# Side-chain changes in a nanobody against a DEAD/DEAH box helicase

The target is a DEAD/DEAH box helicase from Actinomycetes, possibly a single domain of it: MVLAAADPANAYGAALPWPEPPEGAGHKPGRKAGSLVVLVDGDLTLYMERGGKTLLAWPTDPEDPSLRAAAEALANAARAGALGTVTVERTNGVSALTSPLGRALESAGFNATPRGLRLRA

The starting binder is a 116-residue nanobody: EVQLVESGGGQVETGGSLRLSCQASGSLDDLYNMAWFRQRPGKEREFVATIWMSDSHPTYGSSVKGRFTISRDNAKSTVYLQMNSLKPEDTAVYYCYARRAGSESWGQGTQVTVSS

Predicted structure:
């Protein structure tokens, strides 16, 4: 489920505290305009900064089913026109292209570019 | 701590080929992936290619797809980048990268220069 970070349906940063950012991320989640969250079974899985370039991902295992589910949810939202063109450049402070999330995004239909993973031509 | 040593850089004419090598200090099977990045003069470091160790799946950046091939040789703990149909815009320092659970490692870089 993809929500605006400030959506009343998102409990994180309101009724619930934000989880600690993953190690090395260099930024924190917040209920900021233009930021999004991806919830899988109610759990905060991804946080996307405004613009879609910089993400936090809490699962770190490339085989984690929640990464696959979250990547598919992002891809579906982008294909439905809800996100516009998305290029995911960094995840947890490192290149998305070599990250566990990056593998899941590629499998969900994102394409590798020199800057990041992009969906929609 | 994974140590990475690049080799195979050099000077080549437009349309030429080079093969870069990156030897890792341990088994490739302990790694998540290995990758190549490059940095052109005055530009940000950019993704070139990665190979995932679990299934040897390659991913290529759009600027090199069809021209470059990433491969591995487990017996030598080495990843290769075969660069064909080289263009002047491929001139850069090429960096080897490896990731395992909890850490990432970078090589020292090897210069590739493609002349007109």
């Amino acid at each position: 489920m993809v929500l605006a970070a400030a959506d009343p349906a998102n409990a994180y940063g309101a009724a619930l505290p934000w989880p600690e950012p993953p190690e090395g991320a260099g930024h924190k989640p917040g209920r900021k305009a233009g930021s999004l969250v991806v919830l899988v079974d109610g759990d905060l899985t991804l946080y996307m900064e405004r613009g879609g370039k910089t993400l936090l991902a809490w699962p770190t295992d490339p085989e984690d089913p929640s990464l696959r589910a979250a990547a598919e949810a992002l891809a579906n939202a982008a294909r439905a026109g809800a996100l516009g063109t998305v290029t995911v450049e960094r995840t947890n402070g490192v290149s998305a292209l070599t990250s566990p999330l990056g593998r899941a995004l590629e499998s969900a239909g994102f394409n590798a570019t020199p800057r990041g993973l992009r969906l929609r031509a | 701590e994974v140590q990475l040593v690049e080799s195979g850089g050099g000077q080549v004419e437009t349309g030429g080929s080079l093969r870069l090598s990156c030897q890792a200090s341990g088994s490739l099977d302990d790694l998540y992936n290995m990758a190549w990045f490059r940095q052109r003069p005055g530009k940000e470091r950019e993704f070139v290619a990665t190979i995932w160790m679990s299934d040897s799946h390659p991913t290529y950046g759009s600027s090199v797809k069809g021209r470059f091939t990433i491969s591995r040789d487990n017996a030598k703990s080495t990843v290769y980048l075969q660069m064909n149909s080289l263009k002047p815009e491929d001139t850069a320092v090429y960096y080897c990268y490896a990731r395992r659970a909890g850490s990432e490692s970078w090589g020292q870089g090897t210069q590739v220069t493609v002349s007109s």

The site centers on the target's loop from S95 to S99, with helix residues R103 and E106 beside it and P62 and P114 on its flanks. The binder's CDR2 faces the helix, all three CDRs meet T98, and framework residues cover the area around P114. Numbering is sequential along each chain and follows no antibody scheme.

All structures and binding outcomes here are computational predictions, not measurements. Each mutant is made from the working design, the best so far, and compared with it.

## 1. Y32Q + N33T + D55E + Y97D

This mutant is strongly disfavored by the calculation and has no reliable pose. In the starting binder, Y32 rests on target P62, D55 pairs with target R103, and N33 and Y97 hydrogen-bond to target T98. With so much of the interface altered together, no single change can be blamed.

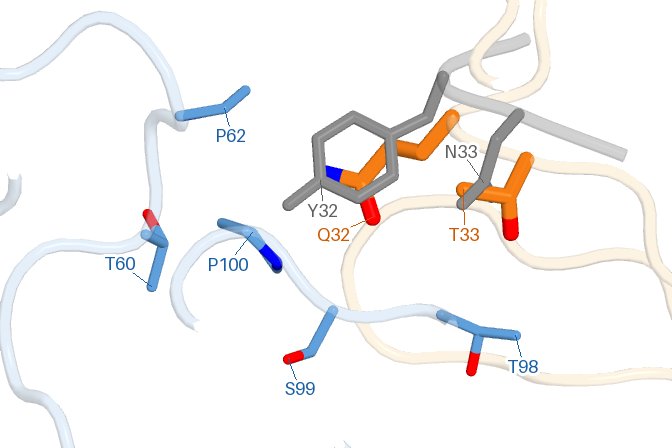
Y32Q and N33T near target P62 and T98, with old side chains in gray, new ones in orange and target residues in blue. Throughout, dashed lines are the polar contacts of just the one model drawn; the description keeps to bonds found in a majority of the models.

## 2. D55P

D55P ranks far lower, and the binder can no longer be placed with confidence. Proline removes the CDR2 salt bridge to target R103 and restricts the loop's backbone. Either effect could account for the result.

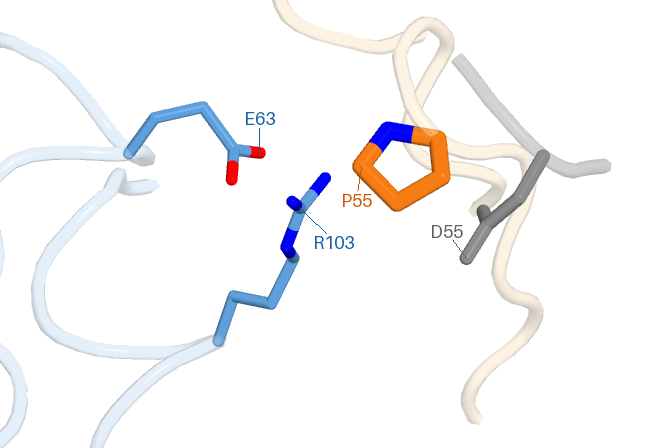
D55P beside target E63 and R103.

## 3. G102N

The predicted effect of G102N is positive, and it becomes the working design. Neither glycine nor asparagine holds a steady target contact at this CDR3 position, but binder E104 now packs against target V94. The benefit may be indirect, through the shape of the loop.

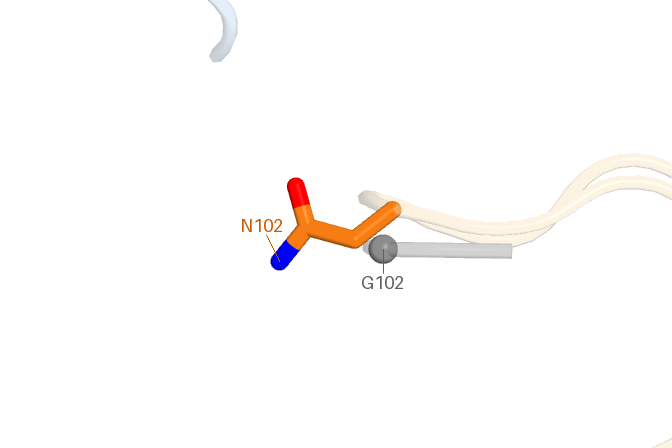
G102N, with no target residue close enough to be drawn.

## 4. T50Y

T50Y is a much poorer predicted binder and yields no dependable pose. The CDR2 threonine only grazes target L97 and T98, but a light contact need not mean spare room. A tyrosine ring is probably too large to fit against this loop.

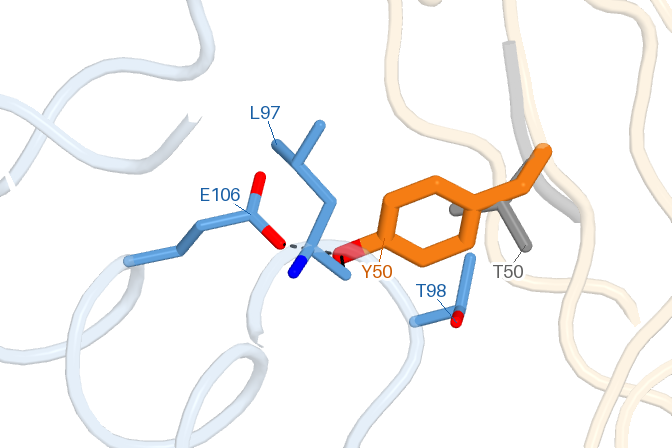
T50Y with target L97, T98 and E106.

## 5. Y32V + W52K

The pair is far inferior by the score, and its placement is uncertain. Binder Y32 had covered target P62 and P100, while W52 lay against target T98, S99 and R103. Both rings go at once, and lysine could bring a positive charge near the target arginine, though these effects cannot be separated.

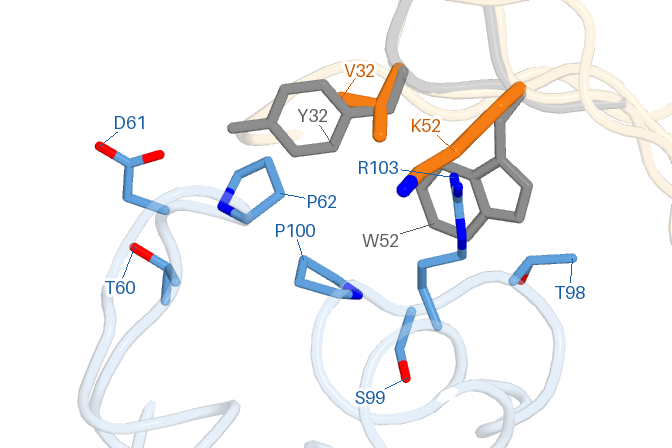
W52K and Y32V laid onto the earlier design's pose, near target P62, T98, P100 and R103.

## 6. N33S + W52F + Y97L + S103R

This mutant ranks higher, and all four changes are carried forward. Binder S33 preserves the hydrogen bond to the backbone of target T98, and F52 keeps T98 and R103 but lets go of S99. Binder L97 still packs on T98, without the tyrosine's hydrogen bond. Binder position 103 has no steady contact before or after.

Elsewhere, binder Y32 gains target S99, F47 gains A112 and T50 gains T98, while F37 loses S95 and T98. Smaller side chains may let the surfaces settle differently, but the credit belongs to the set.

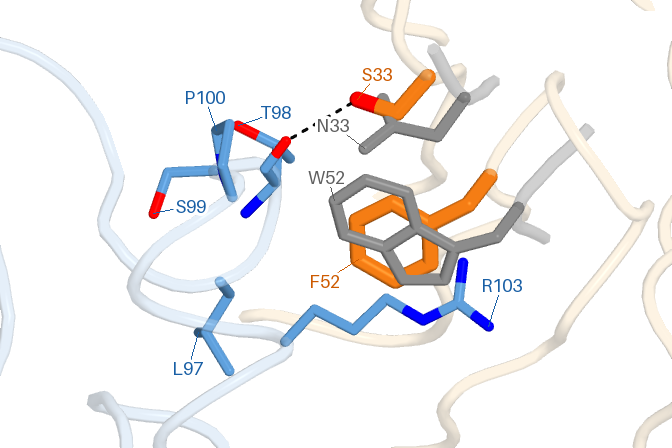
W52F and N33S against target T98, S99 and R103.

## 7. S33N + E104R

The calculation strongly disfavors this pair and finds no convincing pose. Binder E104 had packed on target V94 and hydrogen-bonded to the backbone of S95. Asparagine at 33 made the same T98 backbone bond as serine in earlier designs, so the charge reversal at 104 is the likelier cause, although it is not isolated.

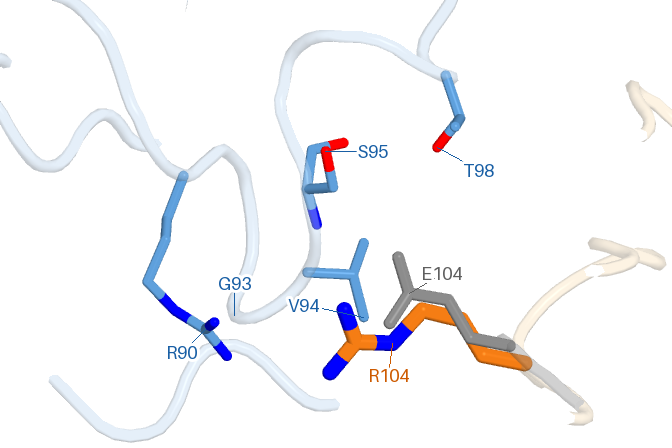
E104R laid onto the earlier design's pose, near target R90, V94 and S95.

## 8. S54Y

S54Y is a poorer predicted binder. The CDR2 serine only brushes target R103, whereas tyrosine reaches target P62. Meanwhile, binder R99 shifts its packing from target T98 to V94. The added ring contact brings no net benefit in this setting, and the contacts do not clearly show why.

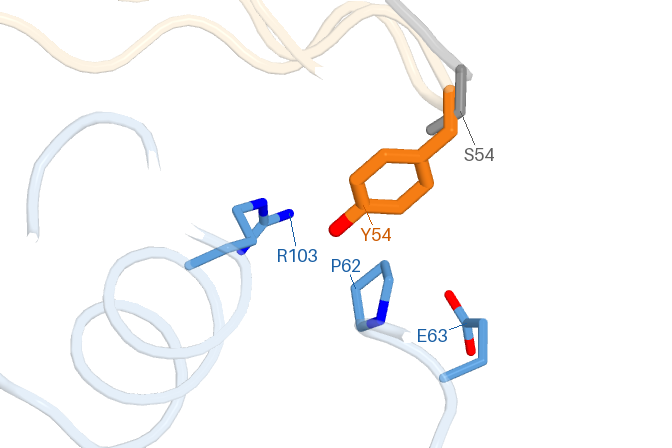
S54Y with target P62, E63 and R103.

## 9. L97D

The predicted effect of binder L97D is negative. Leucine packs on target T98, which aspartate scarcely reaches. Binder F37 regains target S95 and T98, and E104 trades its S95 backbone bond for a bond to T98. A short, charged side chain is probably a poor cover for the threonine compared with leucine or tyrosine.

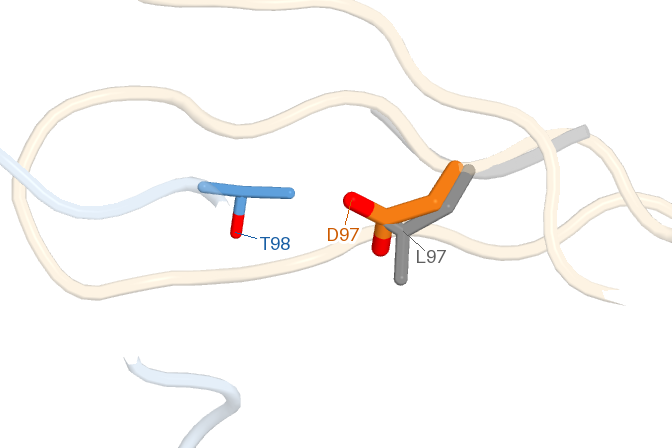
Binder L97D beside target T98.

## 10. Y32P + F52I

This mutant ranks far lower, with no trustworthy pose. It removes the binder's Y32 ring from target P62, S99 and P100, and its F52 ring from T98 and R103. Proline may distort CDR1, and branched isoleucine may not replace a flat aromatic face. Neither is tested alone.

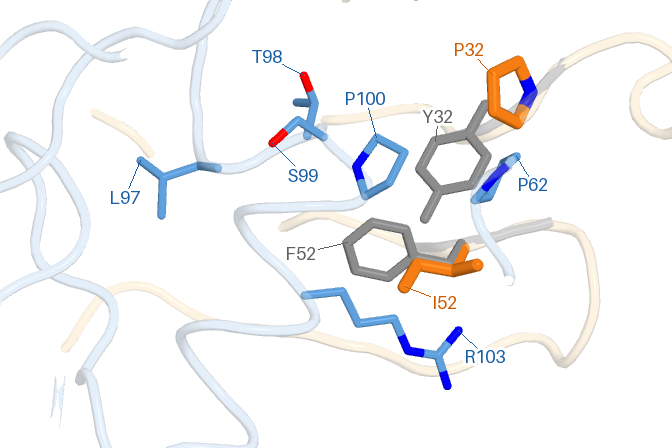
Y32P and F52I laid onto the earlier design's pose, near target P62, T98, P100 and R103.

## 11. E104Y

E104Y is heavily disfavored by the calculation, and no clear binding mode emerges. This single change removes the glutamate that lies along target V94 and bonds to the S95 backbone. Together with the arginine mutant, it suggests that an acidic hydrogen-bond acceptor suits this spot better than a bulkier replacement.

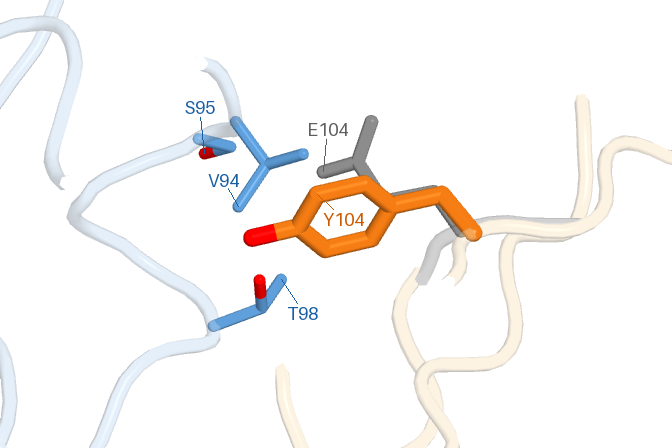
E104Y laid onto the earlier design's pose, beside target V94, S95 and T98.

## 12. Y32H

Y32H is inferior by the score. Histidine keeps target P62 but loses S99 and P100, and new packing between binder N102 and target N92 does not compensate. The smaller, more polar ring seems less suited to spanning the prolines.

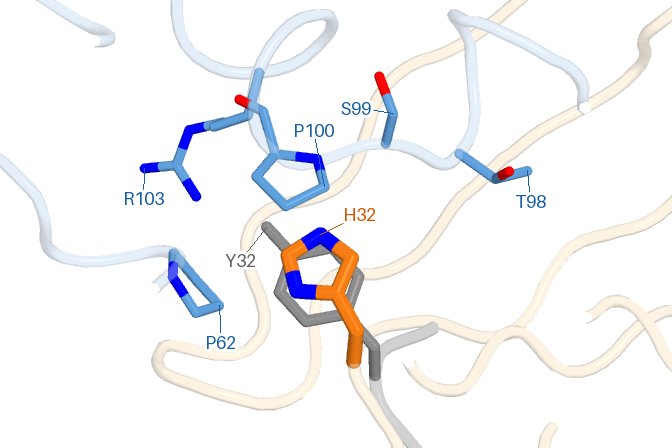
Y32H with target P62, S99 and P100.

## 13. S33Y + T59H + N102L

The predicted effect is strongly negative, and the pose is unresolved. In the working design, binder S33 bonds to the target's T98 backbone, T59 to E106, and N102, in this background, to the backbones of E23 and N92. Rings at 33 and 59 could crowd their partners, and a leucine side chain cannot hydrogen-bond. Any of these may contribute.

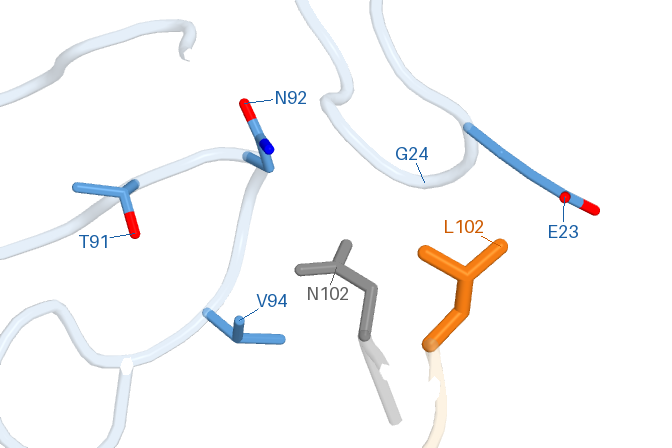
N102L laid onto the earlier design's pose, near target E23, N92 and V94.

## 14. H57Q + R99I + E104F

This mutant is a far poorer predicted binder and lacks a credible pose. Binder H57 had rested on target R103, while R99 hydrogen-bonded to target T98 and the S95 backbone and packed on T98 and S99. Replacing E104 with a ring was already damaging alone, so the result says little about the other two changes.

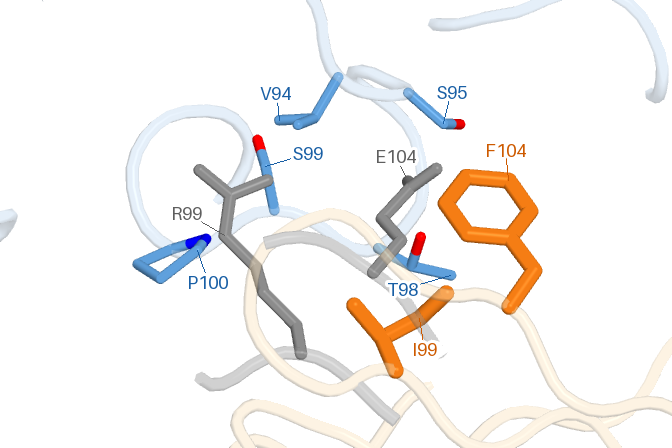
R99I and E104F near target V94, S95, T98 and S99.

## 15. P58T + R99L

The pair is favored by the calculation and enters the working design. Binder L99 gives up the arginine's hydrogen bonds and packs against target V94 and S99. T58 lightly touches target E106, where proline had no steady contact.

Binder N102 also gains packing on V94, and E104 forms a salt bridge with target R90. Removing a positive charge from CDR3 may free the glutamate for that pairing, but the threonine's share of the gain is unknown.

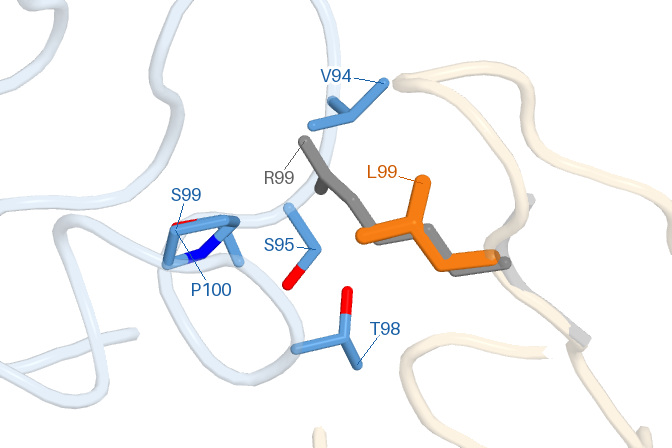
Binder R99L with target V94, T98 and S99.

## 16. T59V + L97P + L99I

This mutant ranks far lower. Binder V59 still packs on target E106 but has no hydroxyl to bond with it. Proline at binder 97 loses the leucine's already faint contact with target T98, and I99 touches T98 in place of V94 and S99. Binder N102 also loses its N92 backbone bond and V94 packing. The cost is plausibly shared between the missing CDR2 bond and a rearranged CDR3.

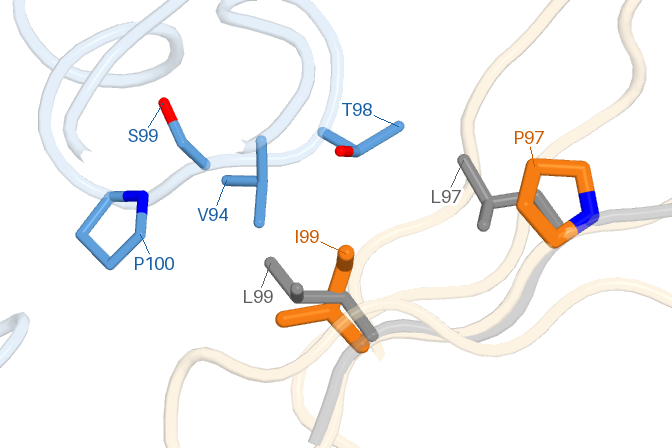
Binder L99I and L97P near target V94, T98 and S99.

## 17. D30S + Y32L + S54Y

The combination is superior by the score and is carried forward. Binder position 30 has no steady contact in either form. L32 holds target P62 and P100 while releasing S99, which F52 picks up. Y54 packs on target P62, E63 and P100, where serine had no steady contact. Binder N102 loses its N92 bond and V94 packing.

S54Y was disfavored alone in an earlier background. The smaller leucine at 32 may make room for its ring, although D30S and the changes kept in between could also matter.

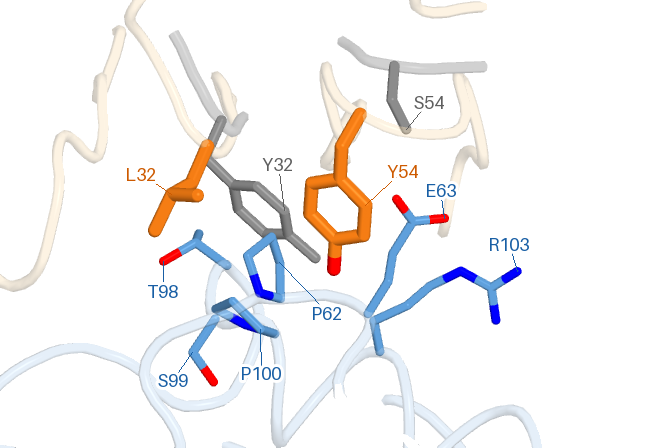
Y32L and S54Y around target P62, E63 and P100.

## 18. S33R + T50I + L97T

The calculation strongly disfavors this mutant and cannot settle on a pose. Binder S33 and T50 had hydrogen-bonded to the backbones of target T98 and L97, respectively, and binder L97 had packed on T98. Arginine probably crowds this area, isoleucine lacks the hydroxyl, and threonine offers less nonpolar surface. Their separate costs are unknown.

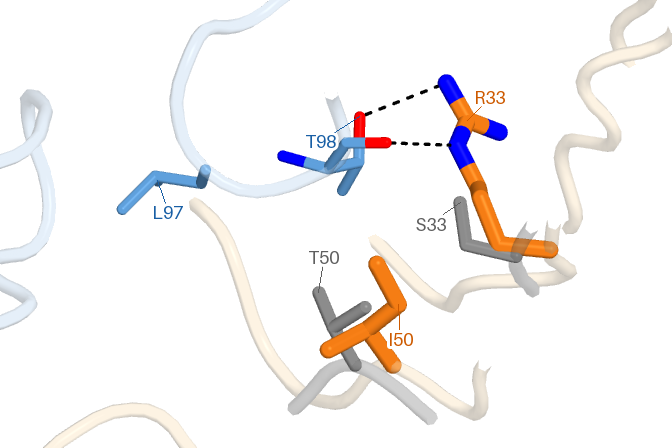
S33R and T50I against target L97 and T98.

## The resulting design

The best design overall is mutant 17: EVQLVESGGGQVETGGSLRLSCQASGSLDSLLSMAWFRQRPGKEREFVATIFMYDSHTTYGSSVKGRFTISRDNAKSTVYLQMNSLKPEDTAVYYCLALRANRESWGQGTQVTVSS

It carries D30S, Y32L, N33S, W52F, S54Y, P58T, Y97L, R99L, G102N and S103R. It is a far better predicted binder than the start, and its interface is modelled with confidence.

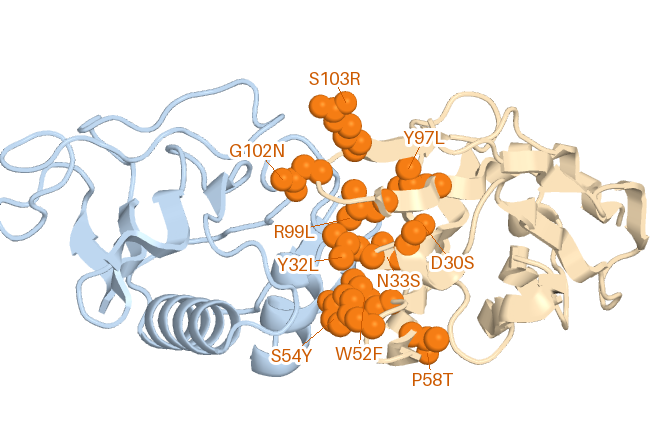
The final complex, with the target in pale blue, the binder in pale orange and side chains that differ from the start as orange spheres.

## What the predictions favor

At the center, the predictions favor small polar side chains that bond to the target's backbone: binder S33 to T98, and T50 to L97. Nonpolar residues surround them, with binder F37, F52 and L97 on target T98 and binder L99 on target V94 and S99. Position 52 works with phenylalanine or tryptophan. The patch at target P62 and P100 suits binder L32 and Y54 together, although the tyrosine's value depends on its setting.

Polar partners are favored around this core. Binder D55 pairs with target R103, H57 and T59 bond to target E106, and E104 engages target R90 and the S95 backbone. The framework, never varied here, adds F47 against target L97, A112 and P114, with a backbone bond to P114, along with E46 on P114 and a salt bridge from E44 to target R115.

The clearest things to avoid are those disfavored as single changes: tyrosine at binder 50 or 104, proline at 55, aspartate at 97 and histidine at 32. Bulky residues at 33, nonaromatic residues at 52 and loss of the hydroxyl at 59 also look unpromising, but that evidence comes only from combined changes.